# A minibinder against an Activator of Hsp90 ATPase homologue domain

The site posed a problem of mixed chemistry. Aromatic and aliphatic side chains formed a pocket between a helix and neighbouring loops, small residues left part of that helix nearly flat, and charged and polar groups lined the edges. A binder had to fit these different surfaces with one compact fold.

The target was an Activator of Hsp90 ATPase homologue 1/2-like C-terminal domain-containing protein from Actinomycetes, and the binder was a 66-residue minibinder. Nothing was measured at the bench: all structures and all effects on binding were computed predictions.

Target sequence: MIERSIQIDAPPEVVWRFFTDPARMARWLGPADLEPMPGGELTFQLTDGPGLVVRGHFTELRPYEKIAFTFGWEPAPGVPDLPPGSSQVEVTLSAQAGGTLLTLRHTSVPPNLAENTNAGWAGFLHALRAEAANV

Starting binder sequence: RSEYRSPEEAELARRIVKEVLSEIYGRPYSPAYLFSDRGITSEQHERDHEEAERAMRAEIARRRAQ

Here is the predicted structure of the unmutated complex.
Amino acid sequence: MIERSIQIDAPPEVVWRFFTDPARMARWLGPADLEPMPGGELTFQLTDGPGLVVRGHFTELRPYEKIAFTFGWEPAPGVPDLPPGSSQVEVTLSAQAGGTLLTLRHTSVPPNLAENTNAGWAGFLHALRAEAANV
Amino acid sequence: RSEYRSPEEAELARRIVKEVLSEIYGRPYSPAYLFSDRGITSEQHERDHEEAERAMRAEIARRRAQ
Repeated sequence: MIERSIQIDAPPEVVWRFFTDPARMARWLGPADLEPMPGGELTFQLTDGPGLVVRGHFTELRPYEKIAFTFGWEPAPGVPDLPPGSSQVEVTLSAQAGGTLLTLRHTSVPPNLAENTNAGWAGFLHALRAEAANV
Repeated sequence: RSEYRSPEEAELARRIVKEVLSEIYGRPYSPAYLFSDRGITSEQHERDHEEAERAMRAEIARRRAQ
């Protein structure tokens, strides 16, 4: 289980759109196709990397409070397997004075991928913080 | 509101962080590569990111003083 928190200088409704709006997601994670409703599909290509295509579906959406979705990527040369839909990401947004405390939990990640997945989310969450503060 | 004085300053800040991390890791930096099997721990990445942010803040401060 990976758990990371980061403080973002934007209110929860702004941060929410970075997970539910393809134009916003493209600014920090990559080009996306999203159906933001329970059971809705999501696909995005991770930016400037080995070309990973993440696929999953939303499992829970509580406006401005929680986003949850399954996670995994299409097989790619030289990248360890994490099958689409094989793991779960849960994001909670908590209003703080002047911004949002975002907590991300990623469960059902194979132990041999835990450090890489933790590092990857750390990098993308830094990008999210930078992009969300510019709105 | 943004802590940067302009969109150009914010973009410069992001560019410096990416440049420092790219030098540390020996290729154009992307968090997506961290998902692949590079062997970098999350603790090592956070230290490297802190270094990159320190370099970025110093450069922004230097430019603001000129």

Each mutant was made from, and compared with, the parent sequence, meaning the best design up to that point.

## The central helix and its flanking helices

F35S was predicted to bind far worse than the parent sequence. Binder F35, on the short central helix 2, had been lodged among target L46, F71, W73, T117, G120, W121 and F124. With serine there, the binder could not be placed reliably on the target. A small hydroxyl side chain probably left this largely hydrophobic pocket unfilled, and the change was dropped.

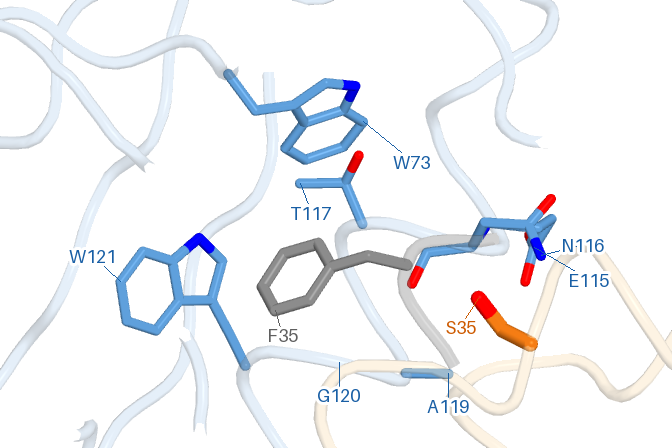
F35S laid onto the parent's pose near target W73, T117, G120 and W121, with the old side chain in gray, the new one in orange and target residues in blue. These views use one predicted model apiece and draw its polar contacts as dashes; some don't hold up in repeat predictions, and the text doesn't count them.

With K18H, the modelled interaction stayed about the same. K18, on binder helix 1, had formed a salt bridge with target D48, whereas histidine made no lasting contact. The ion pair seemed to contribute little, as often happens where water competes for both charges. The parent sequence kept its lysine.

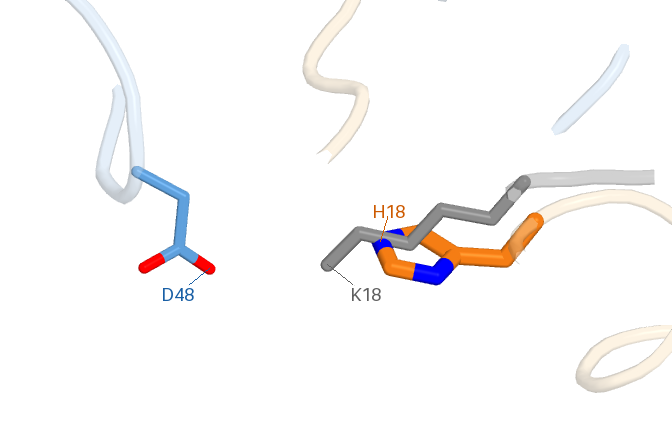
K18H shown with target D48.

H49K underperformed in silico by a wide margin and was set aside. H49, on binder helix 3, had rested against target H126, and the mutant gave no dependable binding geometry. Lysine may have been a poor substitute for the flat ring, and its positive charge may have been unwelcome near target R129.

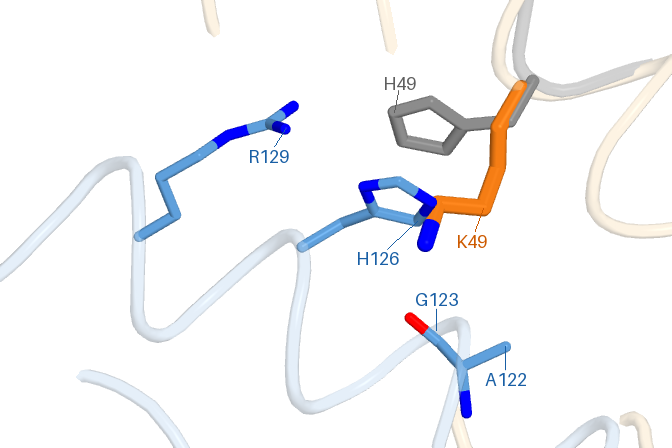
H49K laid onto the parent's pose, with target A122, G123, H126 and R129.

R14F weakened the modelled interaction. On binder helix 1, R14 had lain against target A130 and formed a salt bridge with target E131. The mutant's placement was uncertain, so its contacts could not be read. Phenylalanine cannot pair with a carboxylate, which suggested that positive charge mattered here. The change was not kept.

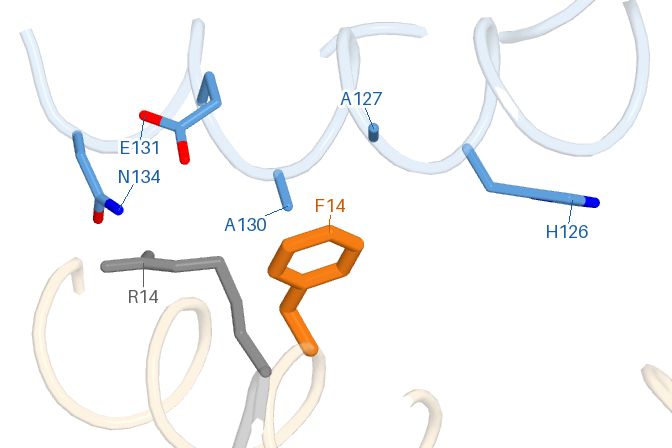
R14F beside target H126, A130, E131 and N134.

E43G performed much like the parent sequence in silico. Glutamate and glycine alike only grazed target E115 from binder helix 3, while elsewhere binder R14 gained a packing contact with target E131. The acidic side chain appeared to do little at the interface, but removing it brought no clear benefit, and E43 stayed.

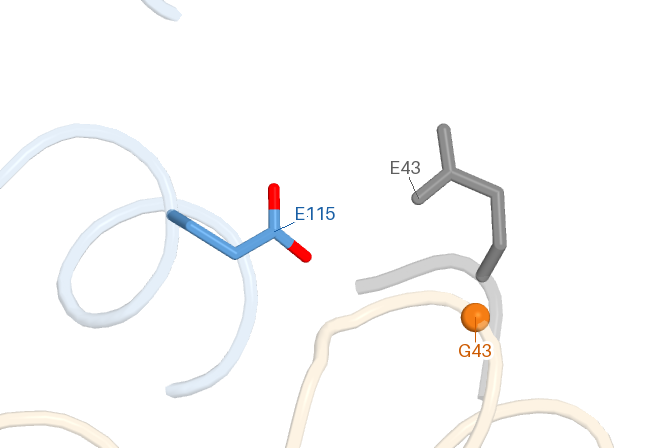
E43G shown with target E115.

## Helix 2 and the hydrophobic pocket

For F35N, the modelled interaction was far weaker. The binder's phenyl ring had sat among target F71, W73, W121 and F124, and with asparagine no convincing arrangement of the complex emerged. Asparagine is larger than serine but also polar, so both results pointed to a pocket that needed nonpolar bulk. Burying an amide there would cost it its hydrogen bonds to water. F35 was retained.

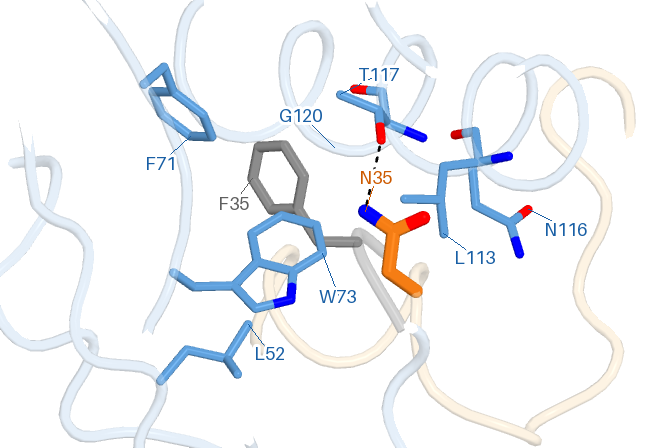
F35N among target L52, F71, W73, T117 and G120.

A32G was predicted to bind worse and was discarded. Binder A32 had been tucked against target L46 and F124, and without its methyl group the docking became uncertain. Glycine removes a small hydrophobic contact and also makes a helix more flexible. Either effect could have accounted for the loss.

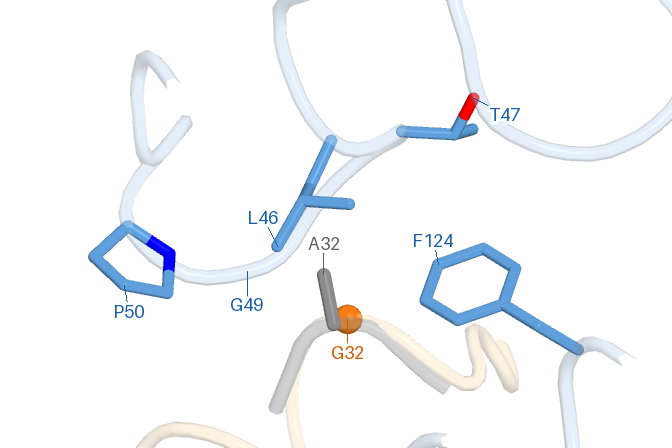
A32G near target L46, T47, P50 and F124.

P31Q underperformed the parent sequence in silico. Binder P31, at the start of helix 2, had pressed against target G123 and F124, whereas the glutamine mutant had no well-defined position on the target. A compact nonpolar ring plausibly suited the flat patch at the target glycine better than a long polar side chain did. Proline remained.

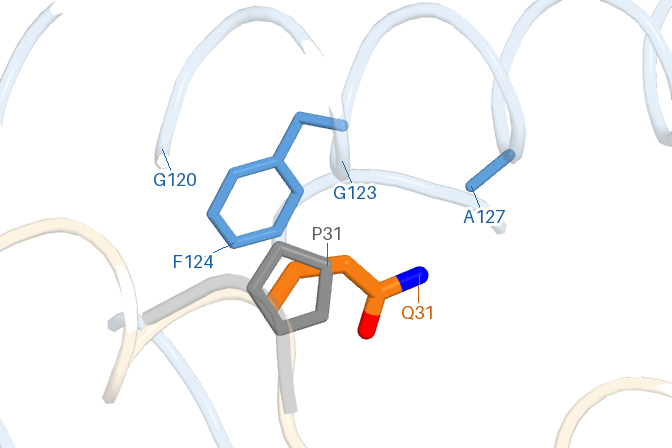
P31Q facing target G120, G123, F124 and A127.

L34Q made the modelled interaction much weaker and was not carried forward. Binder L34 had covered target A119 and G120, while its backbone formed a hydrogen bond with target N116. The mutant complex was too uncertain to interpret. Because glutamine offers the same backbone groups, the likelier cause was the loss of a hydrophobic side chain over these small helix residues.

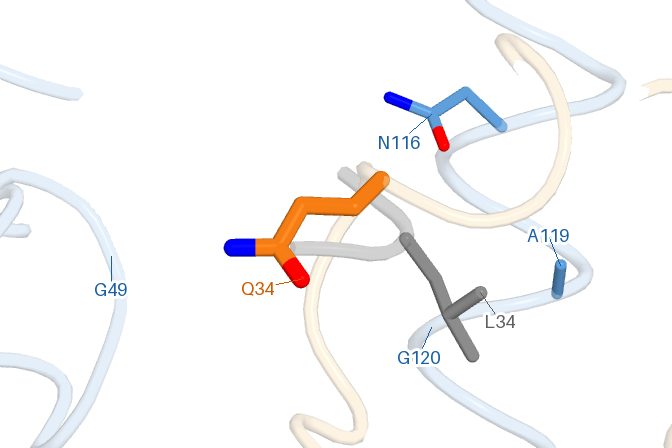
L34Q with target G49, N116, A119 and G120.

P31G was predicted to bind far worse. In place of the binder proline's fit against target G123 and F124, there was no trustworthy bound structure. The penalty exceeded that of glutamine, perhaps because glycine both removed all side-chain contact and loosened the start of helix 2. The parent sequence was unchanged.

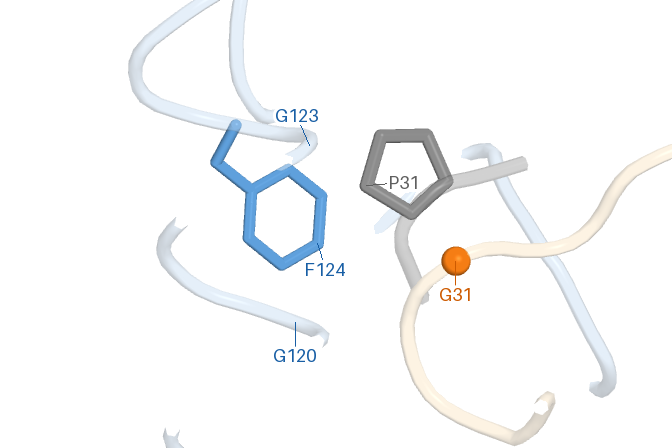
P31G facing target G120, G123 and F124.

S36I was predicted to bind far better. Binder S36, on helix 2, had contacted only target V79, while isoleucine kept that contact and also reached target P50 and P80. These loop residues offered a nonpolar surface that a branched hydrocarbon could probably cover more fully than a small hydroxyl side chain, extending the buried patch next to binder F35. This mutant became the parent sequence.

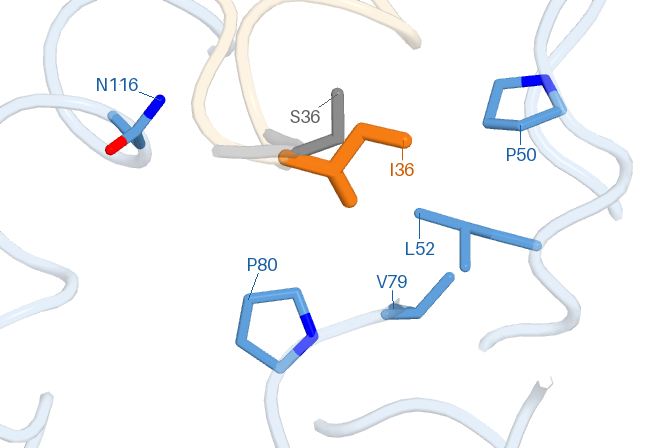
S36I with target P50, L52, V79 and P80.

## Helix 1 and the N terminus

R14K outperformed the parent sequence in silico. Like arginine, the binder's lysine lay against target A130 and formed a salt bridge with target E131, so the contacts did not explain the gain. Taken with R14F, the result suggested a preference for a flexible, positively charged side chain here. R14K was carried forward, making the parent sequence R14K+S36I.

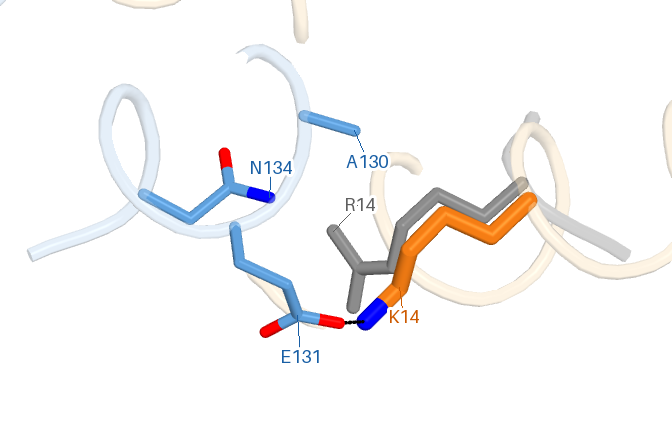
R14K beside target A130, E131 and N134.

R1H left predicted binding essentially unchanged. The binder's first residue had only brushed target D9, and histidine found no consistent partner. Chain ends are often mobile, which may have been why losing a charge near this acid mattered so little. The change was not adopted.

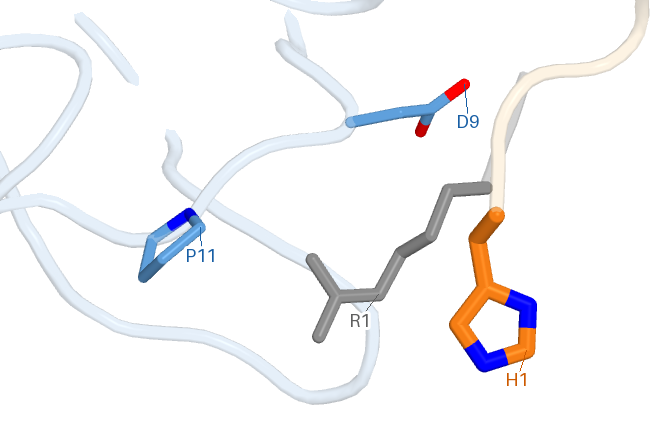
R1H near target D9 and P11.

With E9D, the modelled interaction got weaker. Neither glutamate nor aspartate at this position on binder helix 1 made a persistent contact with the target, so the interface offered no explanation. Aspartate is generally less favorable in helices, and an indirect effect on the binder's fold was one possibility. E9 was kept.

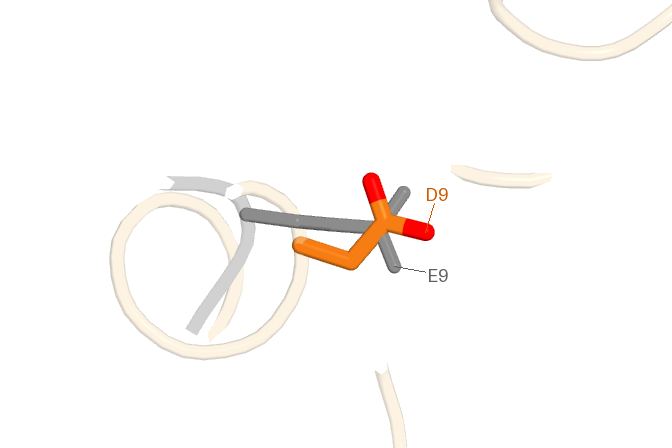
E9D on the binder, with no target residue close enough to be drawn.

## Helix 3 along the target helix

H45F strengthened the modelled interaction. In the parent sequence, binder H45 had made only glancing contact with target A119, A122, G123 and H126. Phenylalanine settled against target A122, G123 and H126, although binder E46 lost its packing against that histidine. The larger, less polar ring probably made a better cover for this shallow stretch of helix. The parent sequence became R14K+S36I+H45F.

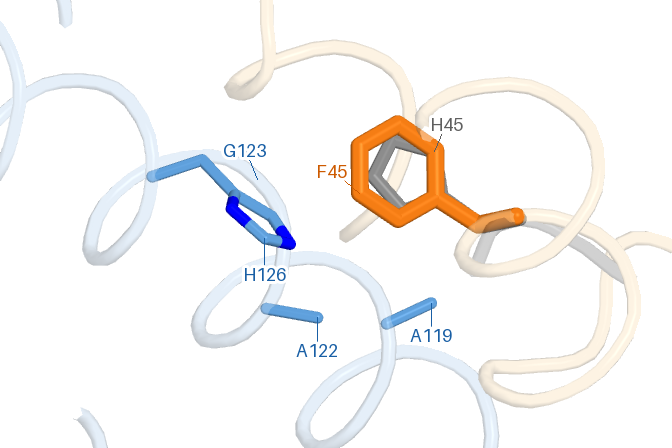
H45F against target A119, A122, G123 and H126.

## The target loop at the pocket rim

Y33Q was predicted to bind about as well as the parent sequence. Y33, on binder helix 2, had leaned on target G49 and P50, which glutamine merely skimmed. Elsewhere, hydrogen bonds appeared between the backbones of binder R1 and target D9, and between binder S30 and the backbone of target D48. These may have offset the lost packing, or the ring may have contributed little to begin with. Tyrosine stayed.

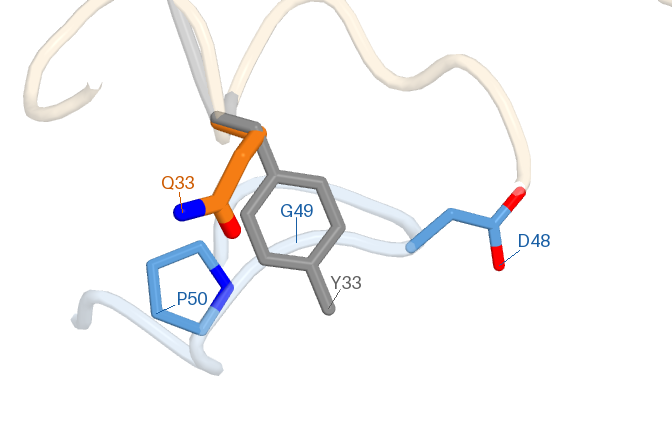
Y33Q beside target D48, G49 and P50.

S30D made no appreciable difference in silico. S30, in the binder loop before helix 2, had hydrogen-bonded to the backbone of target T47 and rested against target D48. Aspartate contacted target D48 and G49 and hydrogen-bonded to the G49 backbone, but it brought a negative charge close to that of D48. Binder K18 lost its salt bridge with target D48, while binder A32 gained contact with target P50. Gains and losses seemed to cancel, and serine was retained.

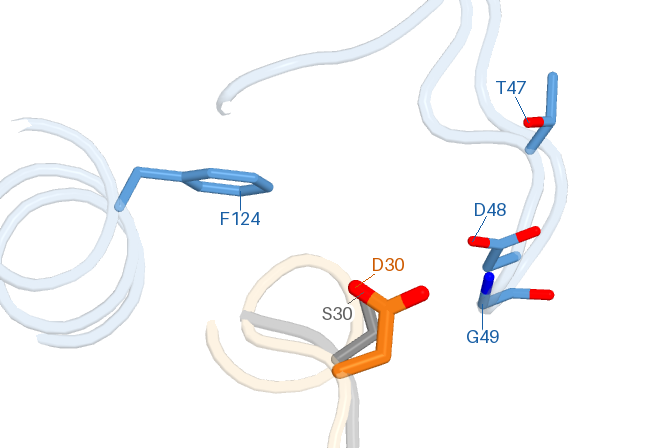
S30D with target T47, D48, G49 and F124.

## The whole interface

The best design was R14K+S36I+H45F. It was predicted to bind far better than the starting sequence, and its interface was modelled with confidence.

Final binder sequence: RSEYRSPEEAELAKRIVKEVLSEIYGRPYSPAYLFIDRGITSEQFERDHEEAERAMRAEIARRRAQ

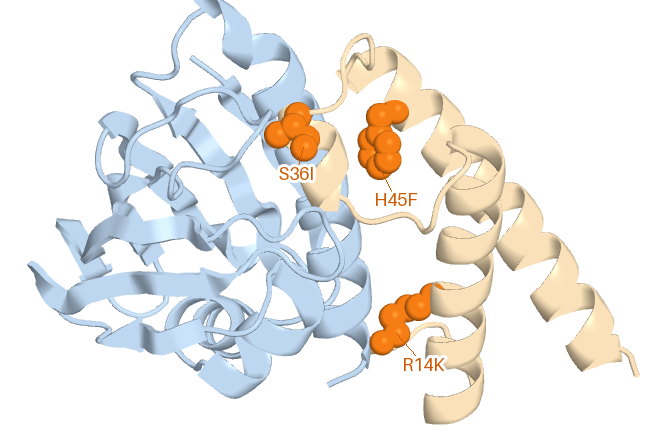
The final complex, with the target in pale blue, the binder in pale orange and the side chains of R14K+S36I+H45F as orange spheres.

The predictions favored a binder centred on a nonpolar helix 2. Binder F35 supplied an aromatic ring for the pocket around target F71, W73, W121 and F124, and binder I36 supplied a branched hydrophobic side chain for target P50, V79 and P80. Around them, binder P31, A32 and L34 fitted closely against the target helix and target L46. Polar side chains at binder positions 31, 34, 35 and 36 were disfavored, as was glycine at 31 or 32.

On the flanks, the predictions favored rings along the target helix, with phenylalanine at binder position 45 and histidine rather than lysine at 49. They also favored a positive charge at binder position 14, opposite target E131, with lysine ahead of arginine and phenylalanine behind both. Binder S42 hydrogen-bonded to target E115 and N118, and binder E46 paired with target R4 and H126, but neither was varied, so their importance remained unknown.

Binder positions 1, 18, 30, 33 and 43 each tolerated the one change tried, whereas aspartate at position 9 weakened predicted binding without steadily touching the target. Overall, the predictions favored filling the pocket, covering the flat helix surface with hydrophobic side chains, and avoiding changes that made the binder's central helix more polar or more flexible where it met those surfaces.